Biochemist: The target is a fungal stress-response A/B barrel domain-containing protein, with this sequence: MSQNYVHRVTLFKIPKVEDQEALLAKYKVAQKEALKNGKPYIVAVDAGQTKEDARNQGYTVCAKSTFASMEDFEYYDKTCEAHKKIRAFAASVNQGSMMVFFRSVVLPEAA

The starting minibinder is: GLTPRDVERLRQVKAQLEAADVNGALYGLIFAIDFFLEEPEKKDAAIARRFYRNSRANLRAELRALRASGRSPPLQ

Computed backbone of the complex, before any changes:
């Protein structure tokens, strides 16, 4: 079950700190507020400002979302109203972004 | 809510993005435009106007980068 997760990583080039913070505030509530059939469906949401590093290429915010299935990922990507609002805000303030999604080939250590 | 002028401006940017044959970084802008154009009377006009200005700036920057990458290879 856990090995079937779909991970989504998005990096944003957001130059103004107040805009970074506004986007992060939306991610802080995204897991609770994003609903599918009236219920939360996102397994995990992590987000933060990137640390200073010469290699960061101007990316200032990173968000990681975890989904139980490709169906839930596709719902998030195409239908989820909470995500549509996040995407619209991010698009109003960023100078670029990249998104990748994947299943891990690295299995978690047994509990 | 968005005015008819706001809607016209967003449609113009969408057409420019579709014509520009740009990569996935700008592809997300089309999704954001569609959000504002869905029930535009219910959307925040100030955010949409900020988005309009930002998306035009990003499109111009991408077009400049494509022109630069299509020029002569670096001399050695």
């Amino acid at each position: 079950m856990s090995q079937n997760y779909v991970h989504r990583v998005t990096l944003f080039k957001i130059p103004k700190v107040e805009d970074q913070e506004a986007l992060l505030a939306k991610y802080k509530v995204a897991q609770k507020e994003a609903l599918k059939n009236g219920k939360p469906y996102i397994v995990a949401v992590d987000a933060g400002q990137t640390k200073e590093d010469a290699r960061n290429q101007g990316y200032t915010v990173c968000a990681k979302s975890t989904f139980a299935s490709m169906e839930d990922f596709e719902y998030y990507d195409k239908t989820c109203e909470a995500h549509k609002k996040i995407r619209a805000f991010a698009a109003s303030v960023n100078q670029g972004s990249m998104m990748v999604f994947f299943r891990s080939v690295v299995l978690p250590e047994a509990a | 809510g968005l005015t008819p002028r706001d809607v016209e401006r967003l449609r113009q940017v969408k057409a420019q993005l579709e014509a520009a044959d740009v990569n996935g970084a700008l592809y997300g802008l089309i999704f954001a435009i569609d959000f504002f154009l869905e029930e535009p009377e219910k959307k925040d006009a100030a955010i949409a106007r900020r988005f309009y200005r930002n998306s035009r700036a990003n499109l111009r920057a991408e077009l400049r980068a494509l022109r630069a990458s299509g020029r002569s290879p670096p001399l050695q």

Structural biologist: All the structures and binding outcomes here are computed predictions, not measurements.

Biochemist: Rank the swap of binder Phe35 to Tyr against the starting design. Which binds more strongly?

Structural biologist: The starting design is predicted to bind more strongly, so it stays. Phe35, in the binder's second helix, rests against Lys84, Lys85 and Ala88 on a target helix. Tyrosine adds only a hydroxyl, which may be awkward to accommodate, but the mutant has no reliable placement to show why.

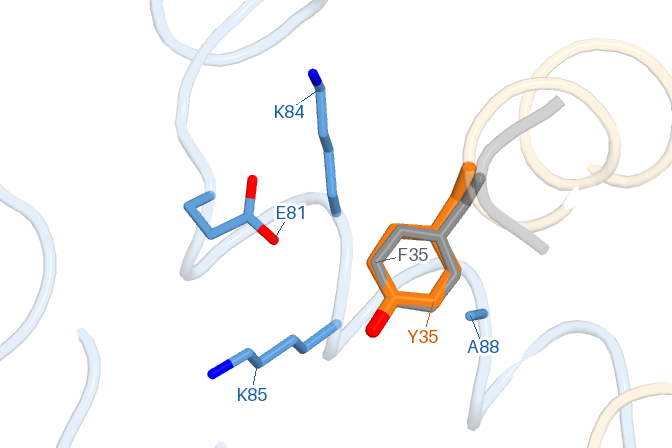
Binder Phe35 to Tyr, with the old side chain in gray, the new one in orange, and target Glu81, Lys84, Lys85 and Ala88 in blue. The close-ups each come from a single predicted structure, whose polar contacts are dashed; a bond that most other predictions lack is treated as absent in the text.

Biochemist: Is binder Arg50 to His an improvement?

Structural biologist: No, it is a large predicted regression. From the third helix, Arg50 forms a salt bridge with target Asp19 and lies against target Ser92 and Val93, though it also comes near the target's positive Lys16. The mutant's position is uncertain, but a shorter, mostly neutral histidine probably cannot keep that bridge.

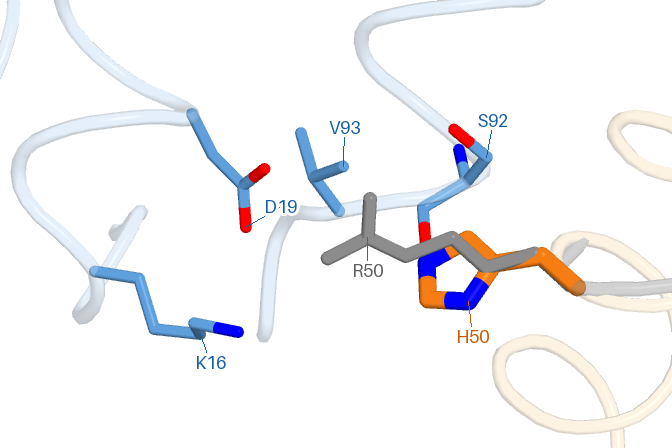
Binder Arg50 to His, overlaid on the earlier design's pose, with target Lys16, Asp19, Ser92 and Val93.

Biochemist: Do binder Ala25 to Ile and Gly28 to Gln together improve the fit?

Structural biologist: No, predicted binding worsens. Ala25, in a loop, only grazes target Ser97, and Gly28, in the second helix, only grazes target Arg87. Larger side chains may crowd these spots, but the mutant cannot be placed with confidence, and neither swap can be blamed alone.

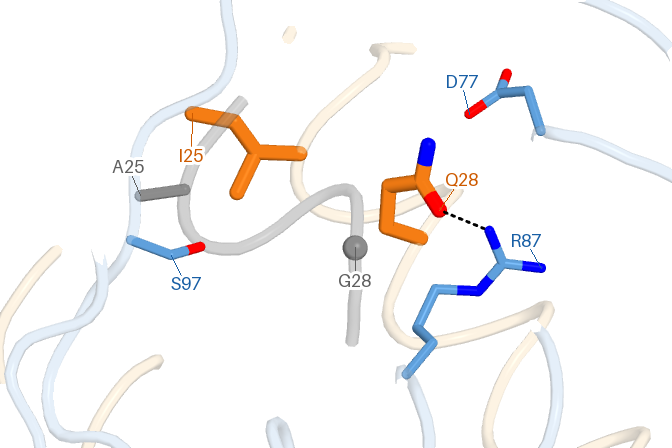
Binder Ala25 to Ile and Gly28 to Gln, with target Asp77, Arg87 and Ser97.

Biochemist: What does binder Phe51 to Leu do to the interaction?

Structural biologist: It greatly tightens the predicted interaction, and this becomes the best design so far. Both side chains reach from the third helix to target Ala91 and Ser92, so the contacts alone don't explain the gain. Leucine may fit more comfortably than a rigid ring. Elsewhere, binder Glu38 is no longer close to target Glu81, which may ease repulsion.

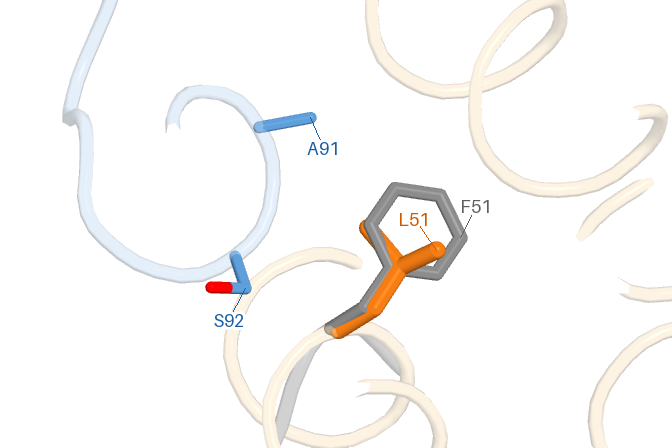
Binder Phe51 to Leu, with target Ala91 and Ser92.

Biochemist: With Leu51 carried forward, how does binder Asn54 to His rank?

Structural biologist: The best design so far is predicted to bind far more strongly. Asn54, in the third helix, hydrogen-bonds to the backbone of target Ala91 and Asn94 and touches target Ser92 and Val93. Histidine keeps only the Asn94 bond and the Ser92 contact, and binder Asn58 loses its own bond to the Asn94 backbone. The ring seems unable to reproduce the amide's geometry.

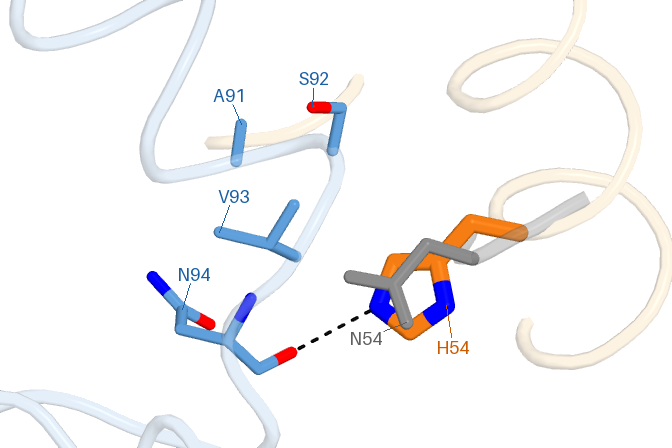
Binder Asn54 to His, with target Ala91, Ser92, Val93 and Asn94.

Biochemist: Does binder Asn54 to Ser represent an improvement?

Structural biologist: No, predicted binding falls sharply, and no dependable bound arrangement emerges. Serine can form hydrogen bonds, but is probably too short to bridge the backbone of target Ala91 and Asn94 as asparagine does. Being polar appears not to be enough here.

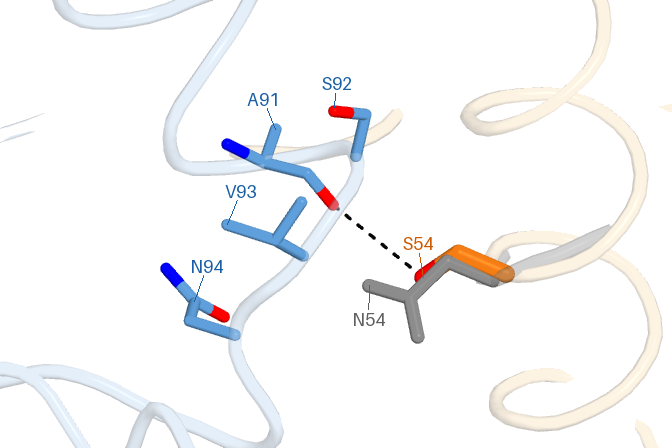
Binder Asn54 to Ser, with target Ala91 through Asn94.

Biochemist: Does combining binder Phe35 to Tyr with Phe36 to Tyr improve complementarity?

Structural biologist: No, modelled binding worsens. Tyr35 gains a hydrogen bond to target Glu81 and still meets target Lys84 and Ala88, but loses Lys85. Its helix neighbour Tyr36 touches target Ala88 just as phenylalanine does. The new bond may not repay the cost of taking hydroxyls out of water, though the two swaps' effects can't be separated.

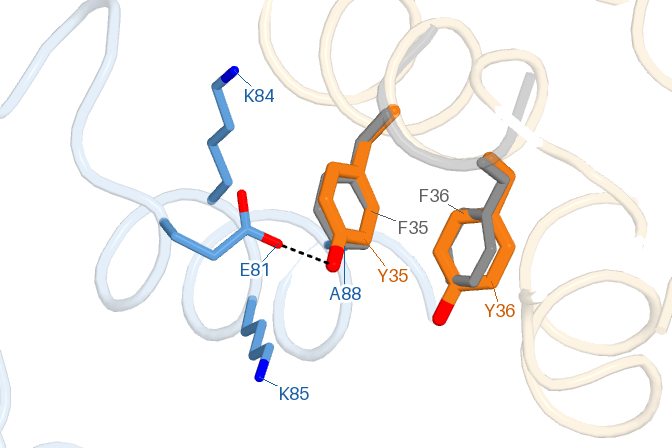
Binder Phe35 to Tyr and Phe36 to Tyr, with target Glu81, Lys84, Lys85 and Ala88.

Biochemist: Which binds more strongly, the binder with Asn58 to Arg or the best design so far?

Structural biologist: Neither; they look equivalent in the predictions, so Asn58 stays. This third-helix residue bonds to the backbone of target Asn94. Arginine also hydrogen-bonds to Asn94 and adds contact with target Gln95. However, binder Arg50 loses touch with target Ser92 and Val93, and binder Asn54 with Val93, so gains and losses may cancel.

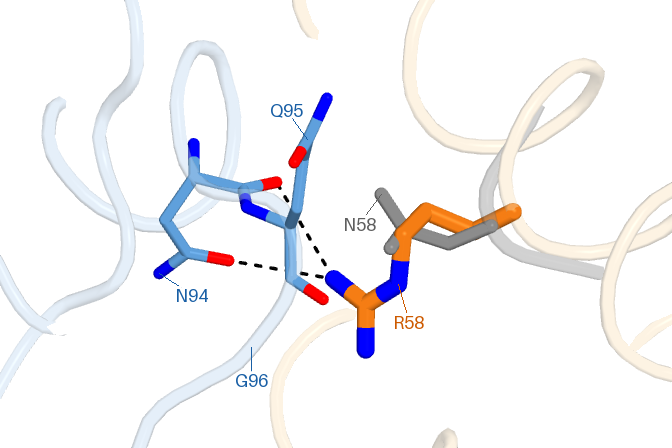
Binder Asn58 to Arg, with target Asn94, Gln95 and Gly96.

Biochemist: Is binder Leu51 to Ala an improvement?

Structural biologist: No, it is a large computed regression, with no trustworthy placement on the target. Leucine covers target Ala91 and Ser92, and a lone methyl group probably leaves a gap. Taken with the phenylalanine result, this suggests the spot suits a medium-sized hydrophobic side chain.

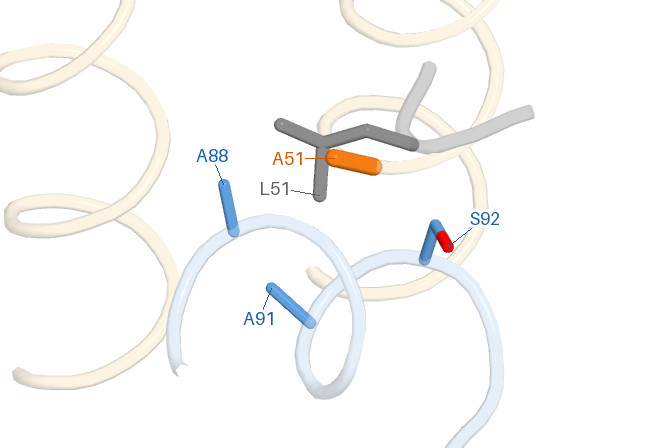
Binder Leu51 to Ala, with target Ala88, Ala91 and Ser92.

Biochemist: Does binder Ala32 to Tyr make the surfaces more complementary?

Structural biologist: No, binding is predicted to be far worse. Ala32, in the second helix, sits directly against target Ala88. Facing alanines let helices approach closely, so a tyrosine ring probably has no room. That is an inference, since the mutant's binding position is unresolved.

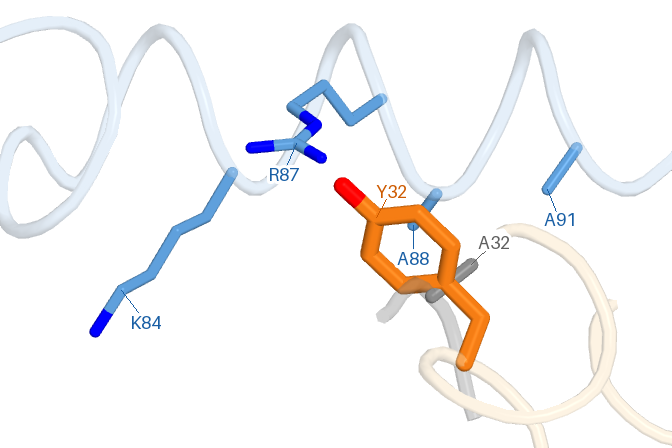
Binder Ala32 to Tyr, with target Lys84, Arg87, Ala88 and Ala91.

Biochemist: And what does binder Ala32 to Thr do?

Structural biologist: It greatly loosens the modelled interaction. Threonine keeps the contact with target Ala88 and adds target Ala91, so lost contacts are not the explanation. I suspect even this modest extra bulk is too much, and a polar, beta-branched residue also suits a helix less well than alanine.

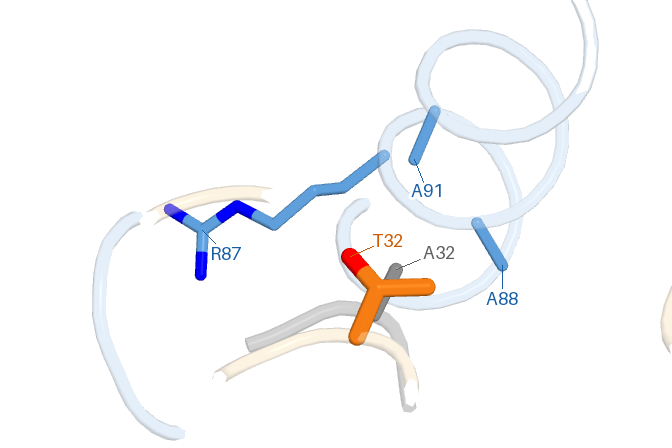
Binder Ala32 to Thr, with target Arg87, Ala88 and Ala91.

Biochemist: Rank binder Phe31 to Lys against the best design so far.

Structural biologist: The mutant is predicted to bind more strongly, and Lys31 is carried forward. Both residues lie against target Arg87 from the second helix, while binder Asn54 loses its contact with target Val93 in the mutant. None of that explains the gain. Lysine's hydrocarbon stem may supply the packing while its charged tip points into water, away from the arginine.

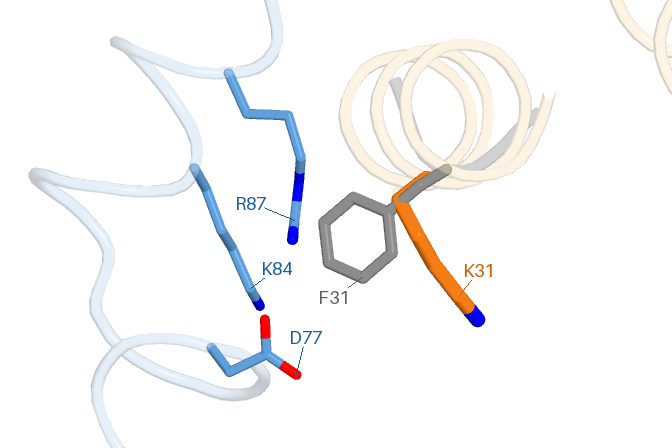
Binder Phe31 to Lys, with target Asp77, Lys84 and Arg87.

Biochemist: Is the binder with Ile47 to Tyr and Asn54 to Val an improvement?

Structural biologist: No, it is a severe predicted regression, with no convincing bound structure. Ile47, in the third helix, only brushes target Ala88 and Ser92. Valine's side chain cannot make asparagine's hydrogen bonds to the backbone of target Ala91 and Asn94. That loss would fit the other swaps at binder position 54, but the bulky tyrosine may contribute too.

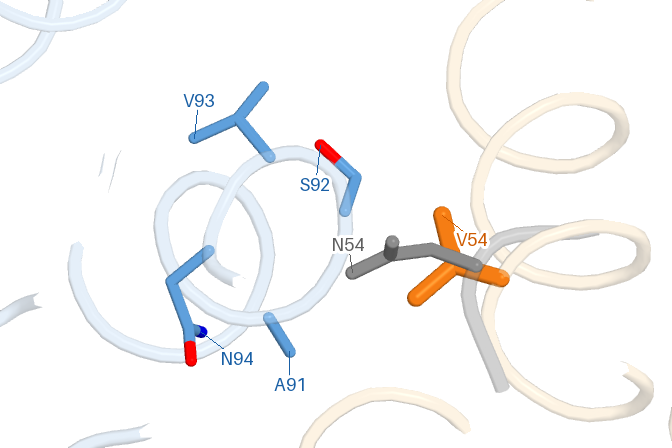
Binder Asn54 to Val, with target Ala91, Ser92, Val93 and Asn94.

Biochemist: Do binder Leu29 to Tyr and Glu38 to Asp improve the fit?

Structural biologist: Yes, predicted binding improves, and both swaps are kept. Leu29, in the second helix, touches target Ala91. Tyrosine retains that contact, packs against target Asn94, and hydrogen-bonds to it and to the backbone of target Gly96. In a binder loop, Glu38 skims target Lys84, whereas Asp38 makes no lasting contact. The tyrosine's new bonds are a plausible cause, but neither swap appears alone, so the credit belongs to the pair.

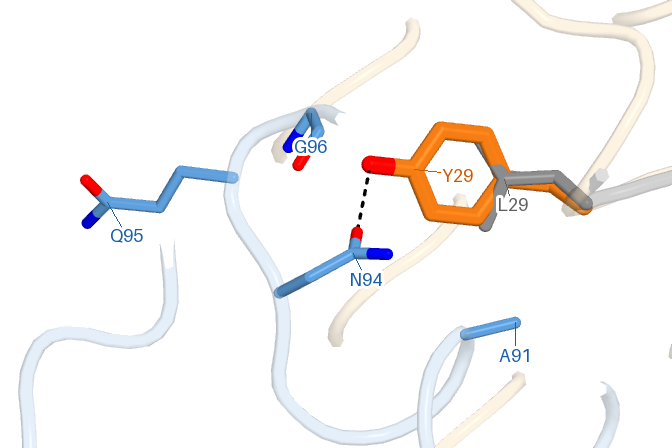
Binder Leu29 to Tyr, with target Ala91, Asn94, Gln95 and Gly96.

Biochemist: What does binder Phe35 to Tyr do in this background?

Structural biologist: Nothing notable; the predicted interaction holds, and Phe35 stays. Either ring lies across target Lys84, Lys85 and Ala88. The same swap is unfavorable in the starting design, so tolerance of the hydroxyl seems to depend on the rest of the binder.

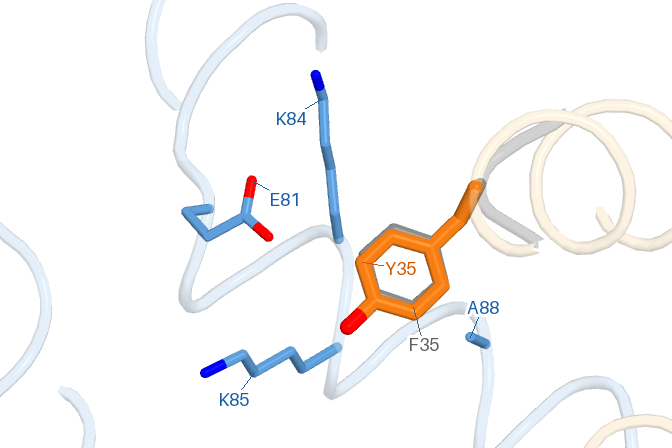
Binder Phe35 to Tyr, with target Glu81, Lys84, Lys85 and Ala88.

Biochemist: How does the binder with Leu26 to Phe and Glu41 to Ala rank against the best design so far?

Structural biologist: Their computed binding is about equal, and neither swap is kept. Position 26 is in the binder's second helix and position 41 in a loop. Neither consistently touches the target before or after, which probably explains the indifference.

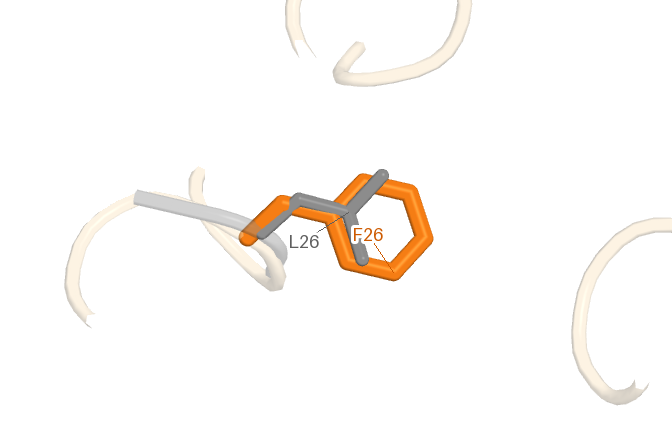
Binder Leu26 to Phe, with no target residue near enough to draw.

Biochemist: Does binder Phe35 to Met represent an improvement?

Structural biologist: No, predicted binding drops steeply. Methionine still reaches target Lys84 and Ala88 but loses Lys85. A flat ring probably covers the hydrocarbon parts of those lysines better than a thin, flexible chain, which would also explain why tyrosine is tolerated in this same background.

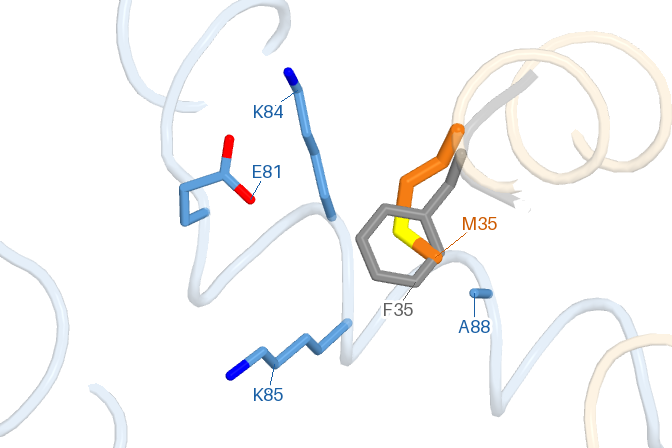
Binder Phe35 to Met, with target Glu81, Lys84, Lys85 and Ala88.

Biochemist: Does binder Arg50 to Tyr improve complementarity?

Structural biologist: No, modelled binding worsens. The salt bridge to target Asp19 and the contact with target Val93 disappear, leaving only a glancing touch on target Ser92. As with histidine, the likely shortcoming is the lack of a positive charge on a long arm.

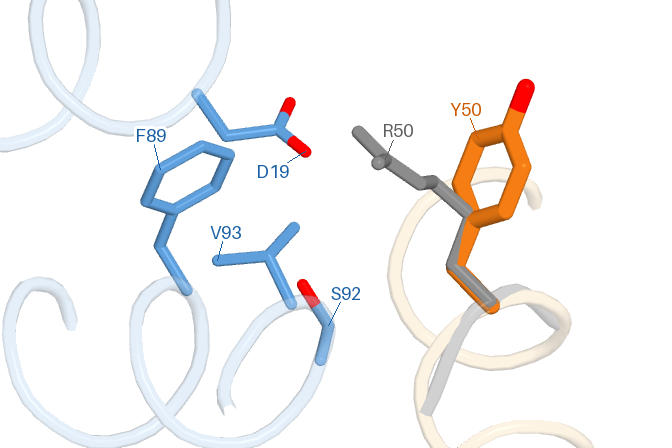
Binder Arg50 to Tyr, with target Asp19, Phe89, Ser92 and Val93.

Biochemist: Say what binder Asn58 to Gln does to the interaction.

Structural biologist: Predicted binding is about the same, so asparagine stays. The longer glutamine gives up the hydrogen bond to the backbone of target Asn94 and leans on target Gln95 instead. Together with the arginine result, this suggests that particular backbone bond is replaceable.

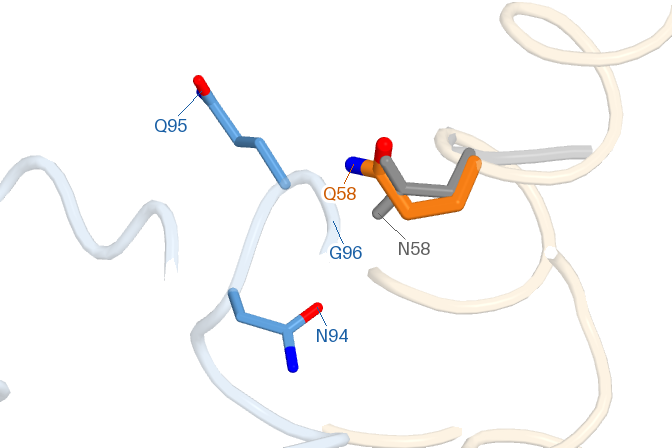
Binder Asn58 to Gln, with target Asn94, Gln95 and Gly96.

Biochemist: Which design is best overall?

Structural biologist: The binder carrying Phe51 to Leu, Phe31 to Lys, Leu29 to Tyr and Glu38 to Asp. It is predicted to bind far better than the start, and its interface is modelled with confidence. Its sequence is: GLTPRDVERLRQVKAQLEAADVNGALYGYIKAIDFFLDEPEKKDAAIARRLYRNSRANLRAELRALRASGRSPPLQ

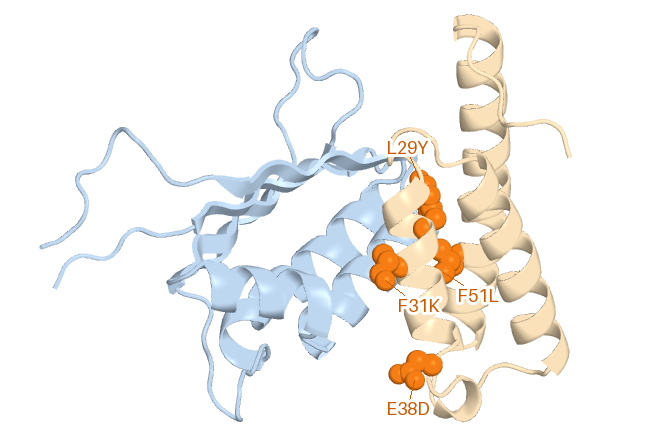
The whole final complex, with the target in pale blue, the binder in pale orange, and side chains that differ from the start as orange spheres.

Biochemist: So what does this target want from a binder?

Structural biologist: The predictions favor two helices fitting closely against the target's helical stretch from Lys84 to Val93. On the binder, that means a tiny alanine at 32 opposite target Ala88, an aromatic ring at 35 across target Lys84 and Lys85, and a medium-sized leucine at 51 against target Ala91 and Ser92. Binder Phe36 and Ile47 add contact with target Ala88 and Phe89, respectively, though neither is varied alone.

Around that packing, they favor binder Arg50 for its salt bridge to target Asp19, and binder Asn54 for its bonds to the target backbone. Lysine is preferred to phenylalanine at binder position 31. Binder Tyr29, which reaches target Asn94 and Gly96, is favored in combination with binder Asp38, while position 58 accepts asparagine, glutamine or arginine.

The binder changes they argue against are extra bulk at 32, methionine at 35, alanine or phenylalanine at 51, enlarging 25 and 28 together, and giving up the charge at 50 or the amide at 54.